The starting design was an antibody Fv that sat mainly against the strands of its target, an Sm domain-containing protein from Nematocida, with both its heavy chain (HC) and light chain (LC) taking part. All structures and outcomes here were computed, not measured: each effect came from comparing predicted interfaces.

Target sequence: MEQISEFIDCPVSVRTYCGSNYYGTLLAIDQYLNIVLQNATIDSGIKKGFLFVKGSNILLLTLVE

Starting Fv: VH: QVQLVQSGAEVKKPGASVKVSCKASGYTFTRSFVHWVRQAPGQGLEWIGEFPRPADQPNYNEKFKSKATMTVDTSTNTAYMELSSLRSEDTAVYYCASDSPLGSSFGMDYWGQGTLVTVSS VL: DIQMTQSPSSLSASVGDRVTITCSASSSVDFLYWYQQKPGKAPKLLIYDASTLQSGVPSRFSGSGSGTDYTFTISSLQPEDIATYYCQQRDDDSATFGQGTKVEIK

Here is the predicted structure of the unmutated complex.
Amino acid sequence: MEQISEFIDCPVSVRTYCGSNYYGTLLAIDQYLNIVLQNATIDSGIKKGFLFVKGSNILLLTLVE
Amino acid sequence: QVQLVQSGAEVKKPGASVKVSCKASGYTFTRSFVHWVRQAPGQGLEWIGEFPRPADQPNYNEKFKSKATMTVDTSTNTAYMELSSLRSEDTAVYYCASDSPLGSSFGMDYWGQGTLVTVSS
Amino acid sequence: DIQMTQSPSSLSASVGDRVTITCSASSSVDFLYWYQQKPGKAPKLLIYDASTLQSGVPSRFSGSGSGTDYTFTISSLQPEDIATYYCQQRDDDSATFGQGTKVEIK
Repeated sequence: MEQISEFIDCPVSVRTYCGSNYYGTLLAIDQYLNIVLQNATIDSGIKKGFLFVKGSNILLLTLVE
Repeated sequence: QVQLVQSGAEVKKPGASVKVSCKASGYTFTRSFVHWVRQAPGQGLEWIGEFPRPADQPNYNEKFKSKATMTVDTSTNTAYMELSSLRSEDTAVYYCASDSPLGSSFGMDYWGQGTLVTVSS
Repeated sequence: DIQMTQSPSSLSASVGDRVTITCSASSSVDFLYWYQQKPGKAPKLLIYDASTLQSGVPSRFSGSGSGTDYTFTISSLQPEDIATYYCQQRDDDSATFGQGTKVEIK
């Protein structure tokens, strides 16, 4: 729990249960692991200023670098 | 105790601008999404946009991109929304709202009291 | 742009009645909220993530649904529940409110 809050403002990678990968800066996270990424890139190359991800869809959240 | 206090009511003529403020106490905007929502008399709620902190870019409802400019001053813990080129249909109560730091899935937990902006000739 | 349609627009019920409000989205949504607004007051968040009650909200309020179809229920209507209720979704680009449902006591 406290280790994930240390990822705030850091570049992260998100793997979803459906097989998608998201990359961006972790802007926000709640107690249910719902997250918001800033300046996100989706595997397909789509870019989003903000990307909202349901915690139930997250398989893996890792620091980049 | 968390509180959002908005600036007072405004009366403007068409074509003018108005800047509404929303000051937080009991917490800071450092990790909160600040939203602006309007409600015309007798009408429903309409989302104008949000300013996620610490991000330096707002996220606007497309309808309001050319109407509203949202800013946050972290030194005074105050959010602002400026409305330009006011028209009579912009007459509404304007609310600021913010999510909780520990999350209700980014829902709008805290609301200001609302600011009535009246646009009349 | 996702449209949120609430039904009914208004309803009148007796104290103790079960009240049900529906909210339909034009496409699937991930984040769904319900708000209560009493006359002259700011809205109040009741339910987030479709079914989770906000702290301090009475258990007679509940929400359910997924995808495009969501339901809000008051299991036993009380006089203090007179209000307009709004659903709201959010995606990456926007937050959209339904048009509201006015609930009155007969």

Numbering runs sequentially along each chain, and residues without an HC or LC label belong to the target. HC Phe33 and HC Phe106 lay against a hydrophobic surface including Val36 and Phe52, while CDR-H2 covered Leu27 and Phe50. Around them, HC Arg31 formed a salt bridge with Asp9, LC Asp49 with Lys54, and LC Asp92 and LC Asp93 with Lys48. Each new design was compared with the parent, meaning the best design up to that point.

The first design combined HC Q57M and HC G103N, and it ranked lower. HC Gln57 had only grazed Gln38, Asn39 and Phe50, and HC Gly103 had skirted Asp30 and Gln31. The variant could not be placed reliably on the target. Those faint contacts do not explain why, although replacing glycine can restrict a loop's shape.

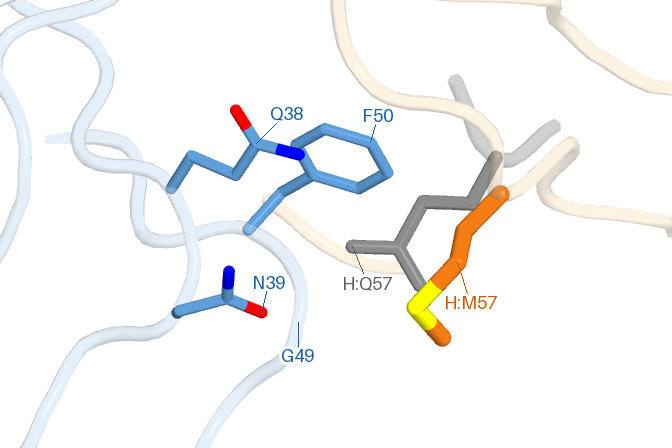
HC Q57M overlaid on the parent's pose near Gln38, Asn39 and Phe50, with the old side chain gray, the new one orange and target residues blue. Dashes in these pictures mark polar contacts in a single prediction; the text follows the consensus of the predictions, so the two can differ.

With HC R31G and HC A55E, computed binding went down sharply, and no dependable pose emerged. Glycine removed the side chain that had lain against Ile8 and paired with Asp9. Glutamate put a charge where a small methyl group had met Phe50. Either could have been costly.

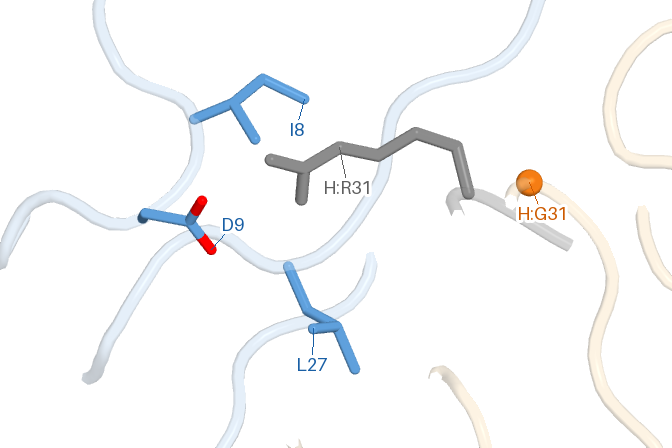
HC R31G beside Ile8, Asp9 and Leu27.

A design carrying HC F33L and HC R53P ranked lower and had no trustworthy placement. The HC Phe33 ring had spanned Leu27, Val36 and Phe52, a surface that leucine might cover less fully. HC Arg53 had hardly reached Leu27, but proline could have reshaped CDR-H2.

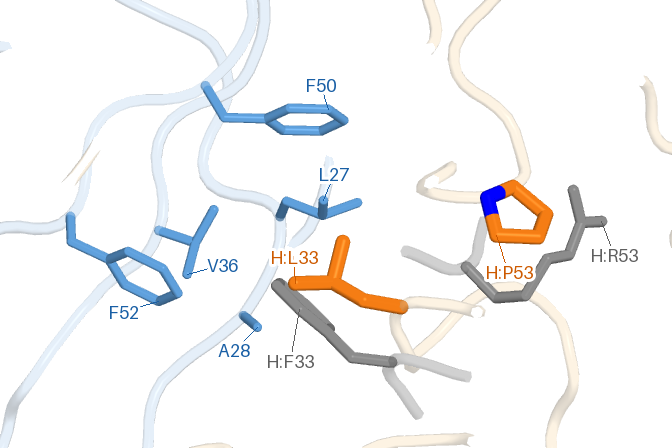
HC F33L and HC R53P near Leu27, Val36, Phe50 and Phe52.

HC D109A together with LC T52R raised computed binding. LC Thr52 had only brushed Tyr32, whereas the longer arginine rested against it, as arginines often do with aromatic rings. HC position 109 made no lasting target contact in either form, and HC Ser105 lost its backbone hydrogen bond to Asp30. The new packing was the visible gain, but an indirect contribution from the alanine remained possible. This design became the parent.

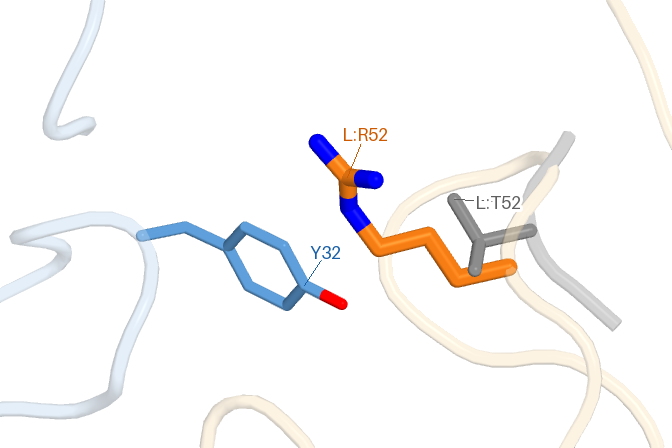
LC T52R beside Tyr32.

Next came HC E50V with HC A55F, which ranked far lower and left the pose uncertain. HC Glu50 had been at the fringe of Phe52, and HC Ala55 had sat against Phe50. Greasier side chains might seem suited to such aromatic neighbors, but the new ring may have lacked room, or the glutamate may have supported the antibody's own structure.

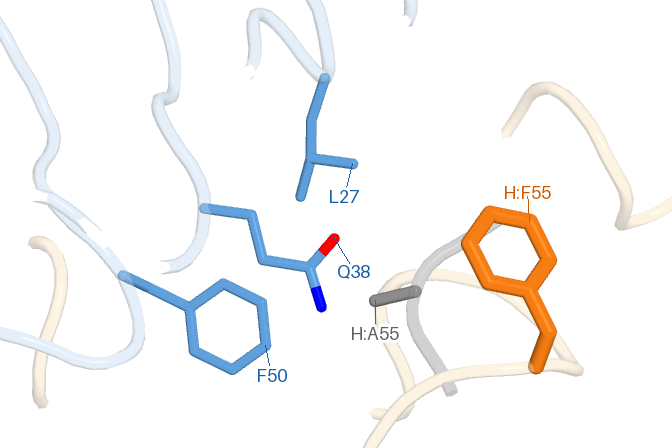
HC A55F overlaid on the parent's pose near Leu27, Gln38 and Phe50.

Computed binding fell steeply for HC F106W plus LC R90Q, with no credible pose. HC Phe106 had fitted against Asn34, Ile35, Val36 and Phe52, where tryptophan may have been too large. LC Arg90 had also leaned on Phe52, and glutamine offered less reach.

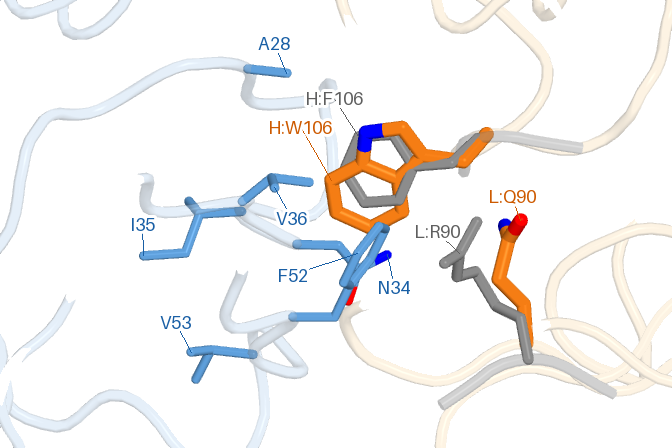
HC F106W and LC R90Q overlaid on the parent's pose near Asn34, Ile35, Val36 and Phe52.

Pairing HC Q57M with HC F106D gave a design that ranked far lower and could not be positioned with confidence. HC Gln57 had only skimmed Phe50. Aspartate replaced the ring over Val36 and Phe52 with a short, charged group that is costly to bury. That seemed the likelier problem, though the methionine had already appeared in a lower-ranked design.

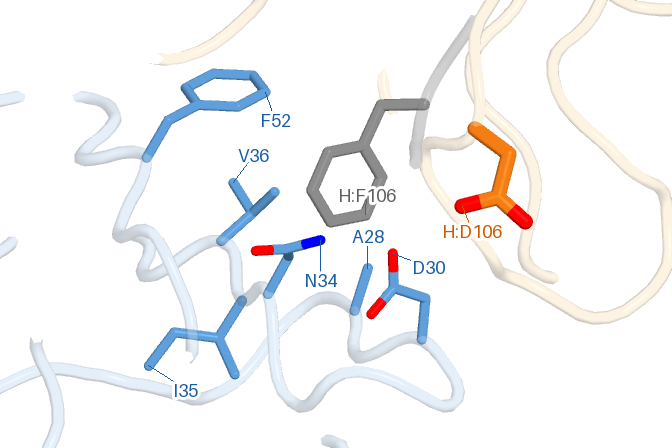
HC F106D overlaid on the parent's pose near Asn34, Ile35, Val36 and Phe52.

HC R31M and HC A55T lowered computed binding. Methionine kept neither the arginine's contact with Ile8 nor its salt bridge to Asp9, and threonine did not keep the alanine's contact with Phe50. Farther away, LC Asp92 gained packing against Phe50, while LC Asp93 lost its bridge to Lys48. Both mutated positions had disengaged, so neither could be blamed alone.

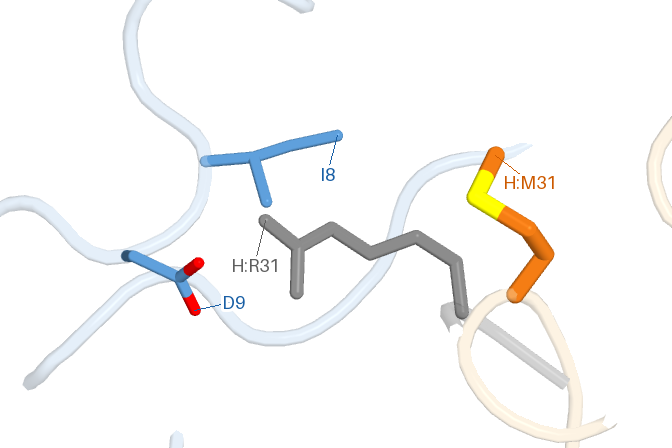
HC R31M beside Ile8 and Asp9.

The design with HC S105D and LC D92T ranked much lower, without a reliable pose. HC Ser105 had hydrogen-bonded to Asp30 and Asn34, so aspartate there probably faced a like charge. LC Asp92 had paired with Lys48, touched Leu51 and hydrogen-bonded to the backbone of Phe52. Neutral threonine could not supply the salt bridge.

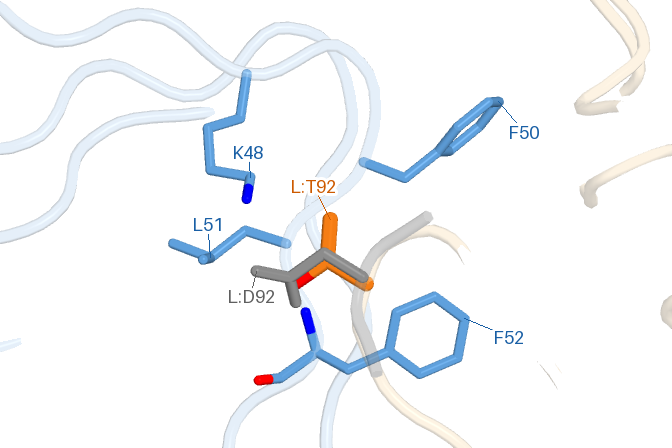
LC D92T overlaid on the parent's pose near Lys48, Leu51 and Phe52.

Introducing LC D30R and LC Y48I sent computed binding far down and left the placement unresolved. LC Asp30 had lain against Lys54 and made a backbone hydrogen bond to it, and arginine would bring positive charge beside that lysine. At framework position LC 48, isoleucine removed the ring that had rested on Tyr32.

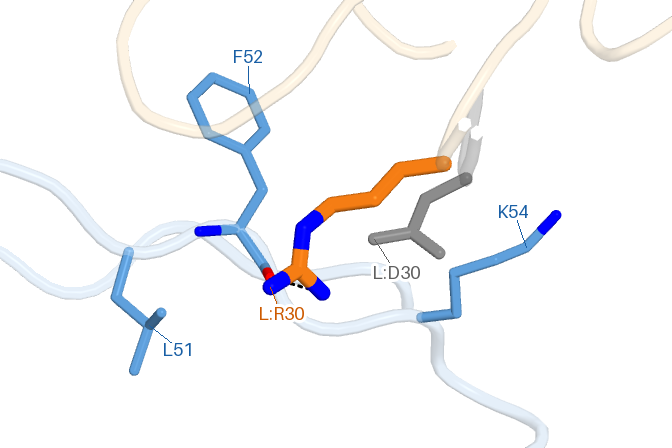
LC D30R near Leu51, Phe52 and Lys54.

HC E50V returned alongside LC D49K, and the pair ranked far lower, again lacking a dependable pose. LC Asp49 had formed a salt bridge with Lys54, so lysine would turn attraction into repulsion. The valine, replacing a marginal contact with Phe52, had now featured in two steep declines and could also have contributed.

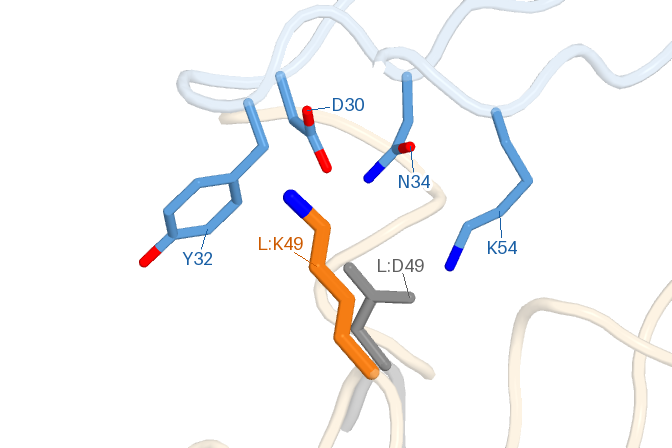
LC D49K overlaid on the parent's pose near Asp30, Tyr32, Asn34 and Lys54.

With HC P52F and HC P54R, computed binding went up. HC Pro52 had contacted only Phe50, while phenylalanine also reached Leu27 and Ala28. HC Arg54 exchanged the proline's packing on Leu27 for a salt bridge with Asp9. Nearby, HC Arg31 gained a hydrogen bond to the Leu27 backbone, HC Ala55 settled against Gln38, and HC Gln57 hydrogen-bonded to Gln38. Broader hydrophobic coverage and an added charge pair plausibly both helped, and removing the prolines may have let the loop adjust. Both mutations were carried into the new parent.

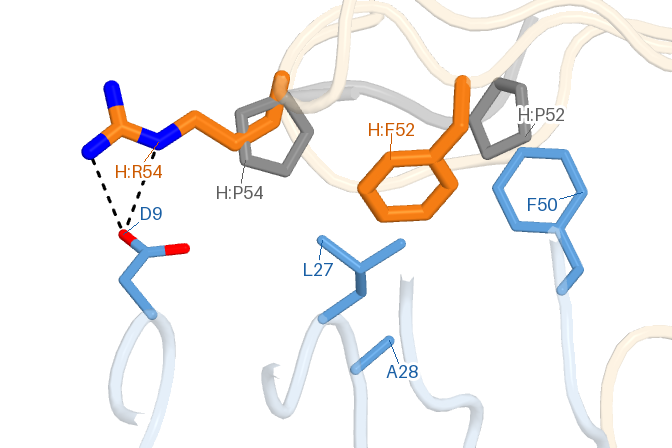
HC P52F and HC P54R with Asp9, Leu27, Ala28 and Phe50.

A design with HC T28S and HC L102D ranked lower. HC position 28 had no persistent target contact before or after, and the aspartate lost the leucine's faint touch on Gln31. Such small contact changes did not account for the decline.

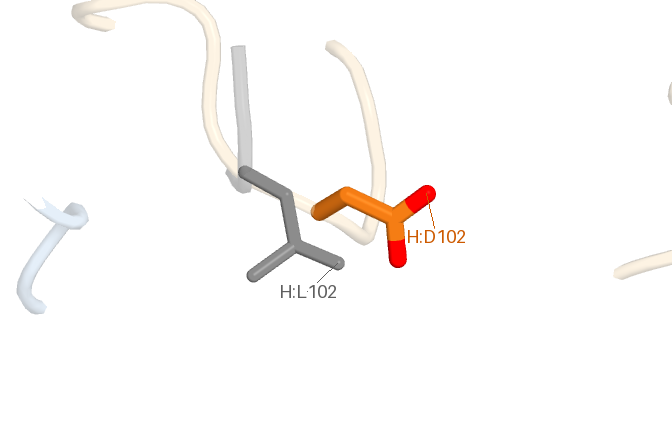
HC L102D, with no target residue close enough to be drawn.

Computed binding dropped heavily with LC D30F and LC R90L, and no convincing pose remained. Phenylalanine removed the negative charge beside Lys54, while leucine shortened the side chain that had lain on Phe52. Both positions had now been changed twice in pairs that ranked far lower, suggesting that the original residues suited their surroundings.

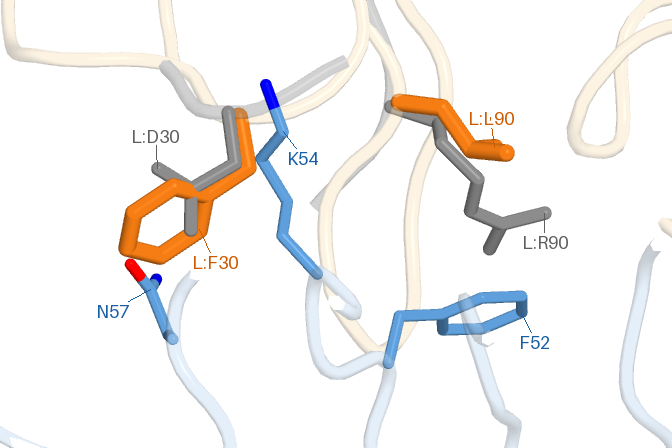
LC D30F and LC R90L overlaid on the parent's pose near Phe52, Lys54 and Asn57.

LC R52Y combined with LC D93S ranked lower. Tyrosine still packed against Tyr32, but serine gave up the salt bridge with Lys48. The HC contacts shifted too: HC Arg53 replaced HC Arg54 as a partner of Asp9, HC Gln57 gained a hydrogen bond to Asn39, and HC Arg31 and HC Ala55 lost their contacts with Leu27. The missing Lys48 bridge was a plausible cause, though not an isolated one.

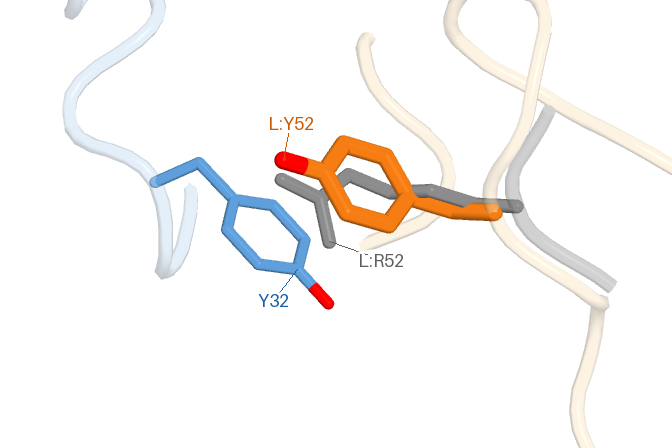
LC R52Y beside Tyr32.

HC P58A with HC L102D left computed binding about the same. Alanine, like proline, just grazed Phe50, and aspartate, like leucine, just grazed Gln31. These peripheral positions appeared tolerant, which hinted that the aspartate alone had not caused the earlier decline with HC T28S. The parent was retained.

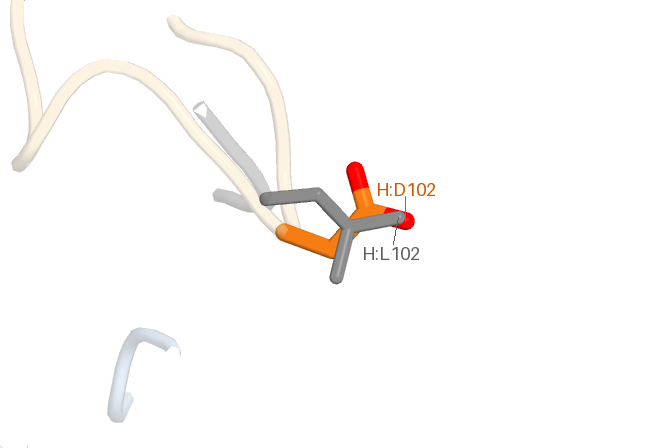
HC L102D, shown without target residues because none lay close enough.

The combination of HC F33W and LC R52T ranked far lower and yielded no secure placement. HC Phe33 had been lying against Val36, Phe50 and Phe52, where tryptophan may have been crowded. Threonine undid the arginine packing on Tyr32. Since the starting design had held a pose with that threonine, the larger ring was the stronger suspect.

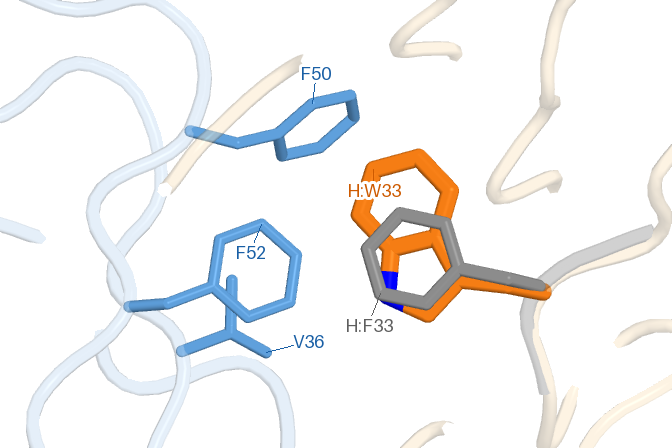
HC F33W overlaid on the parent's pose near Val36, Phe50 and Phe52.

For HC R31Y with LC D49K, computed binding went far down and the pose was indeterminate. HC Arg31 had bridged to Asp9 and hydrogen-bonded to the Leu27 backbone, and tyrosine lacked its charge. The lysine again opposed Lys54, so the design probably disrupted charge pairing through both chains.

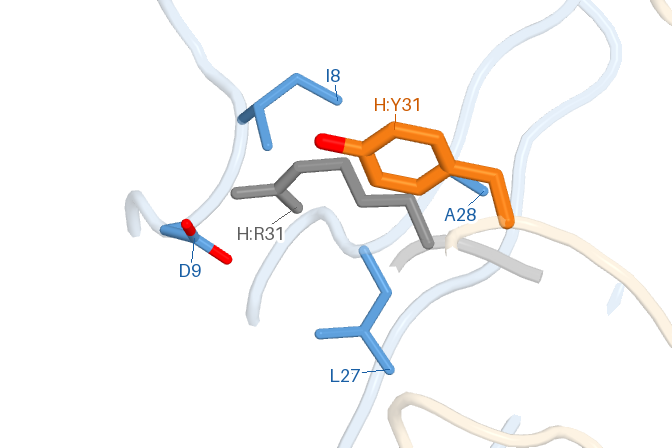
HC R31Y near Ile8, Asp9, Leu27 and Ala28.

The best design overall carried HC P52F, HC P54R, HC D109A and LC T52R. It ranked far higher than the starting design, and its interface was predicted with moderate confidence.

Best Fv: VH: QVQLVQSGAEVKKPGASVKVSCKASGYTFTRSFVHWVRQAPGQGLEWIGEFFRRADQPNYNEKFKSKATMTVDTSTNTAYMELSSLRSEDTAVYYCASDSPLGSSFGMAYWGQGTLVTVSS VL: DIQMTQSPSSLSASVGDRVTITCSASSSVDFLYWYQQKPGKAPKLLIYDASRLQSGVPSRFSGSGSGTDYTFTISSLQPEDIATYYCQQRDDDSATFGQGTKVEIK

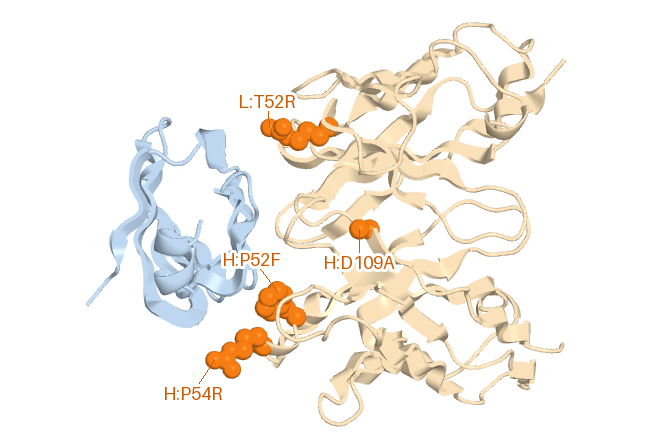
The whole final complex, with the target pale blue, the binder pale orange and side chains that differ from the start as orange spheres.

Because mutations always came in pairs, preferences at single positions remained inferences. The predictions favored an aromatic center: phenylalanines at HC 33, HC 52 and HC 106 covering Leu27, Ala28, Val36, Phe50 and Phe52, with LC Phe31 and LC Arg90 also resting on Phe52. Around it they favored complementary charges, with arginines at HC 31 and HC 54 facing Asp9, and aspartates at LC 30 and LC 49 near Lys54 and at LC 92 and LC 93 near Lys48. Tyr32 was well served by LC Tyr48 and a long side chain such as arginine at LC 52. Small residues suited HC 55, where alanine fitted against Leu27 and Gln38, and HC 105, where serine hydrogen-bonded to Asp30 and Asn34.

The predictions disfavored designs that put tryptophan or leucine at HC 33, tryptophan or aspartate at HC 106, anything larger than alanine at HC 55, or valine at HC 50. They likewise argued against removing the charged partners of Asp9 and Lys48, or placing positive charge beside Lys54 or negative charge beside Asp30.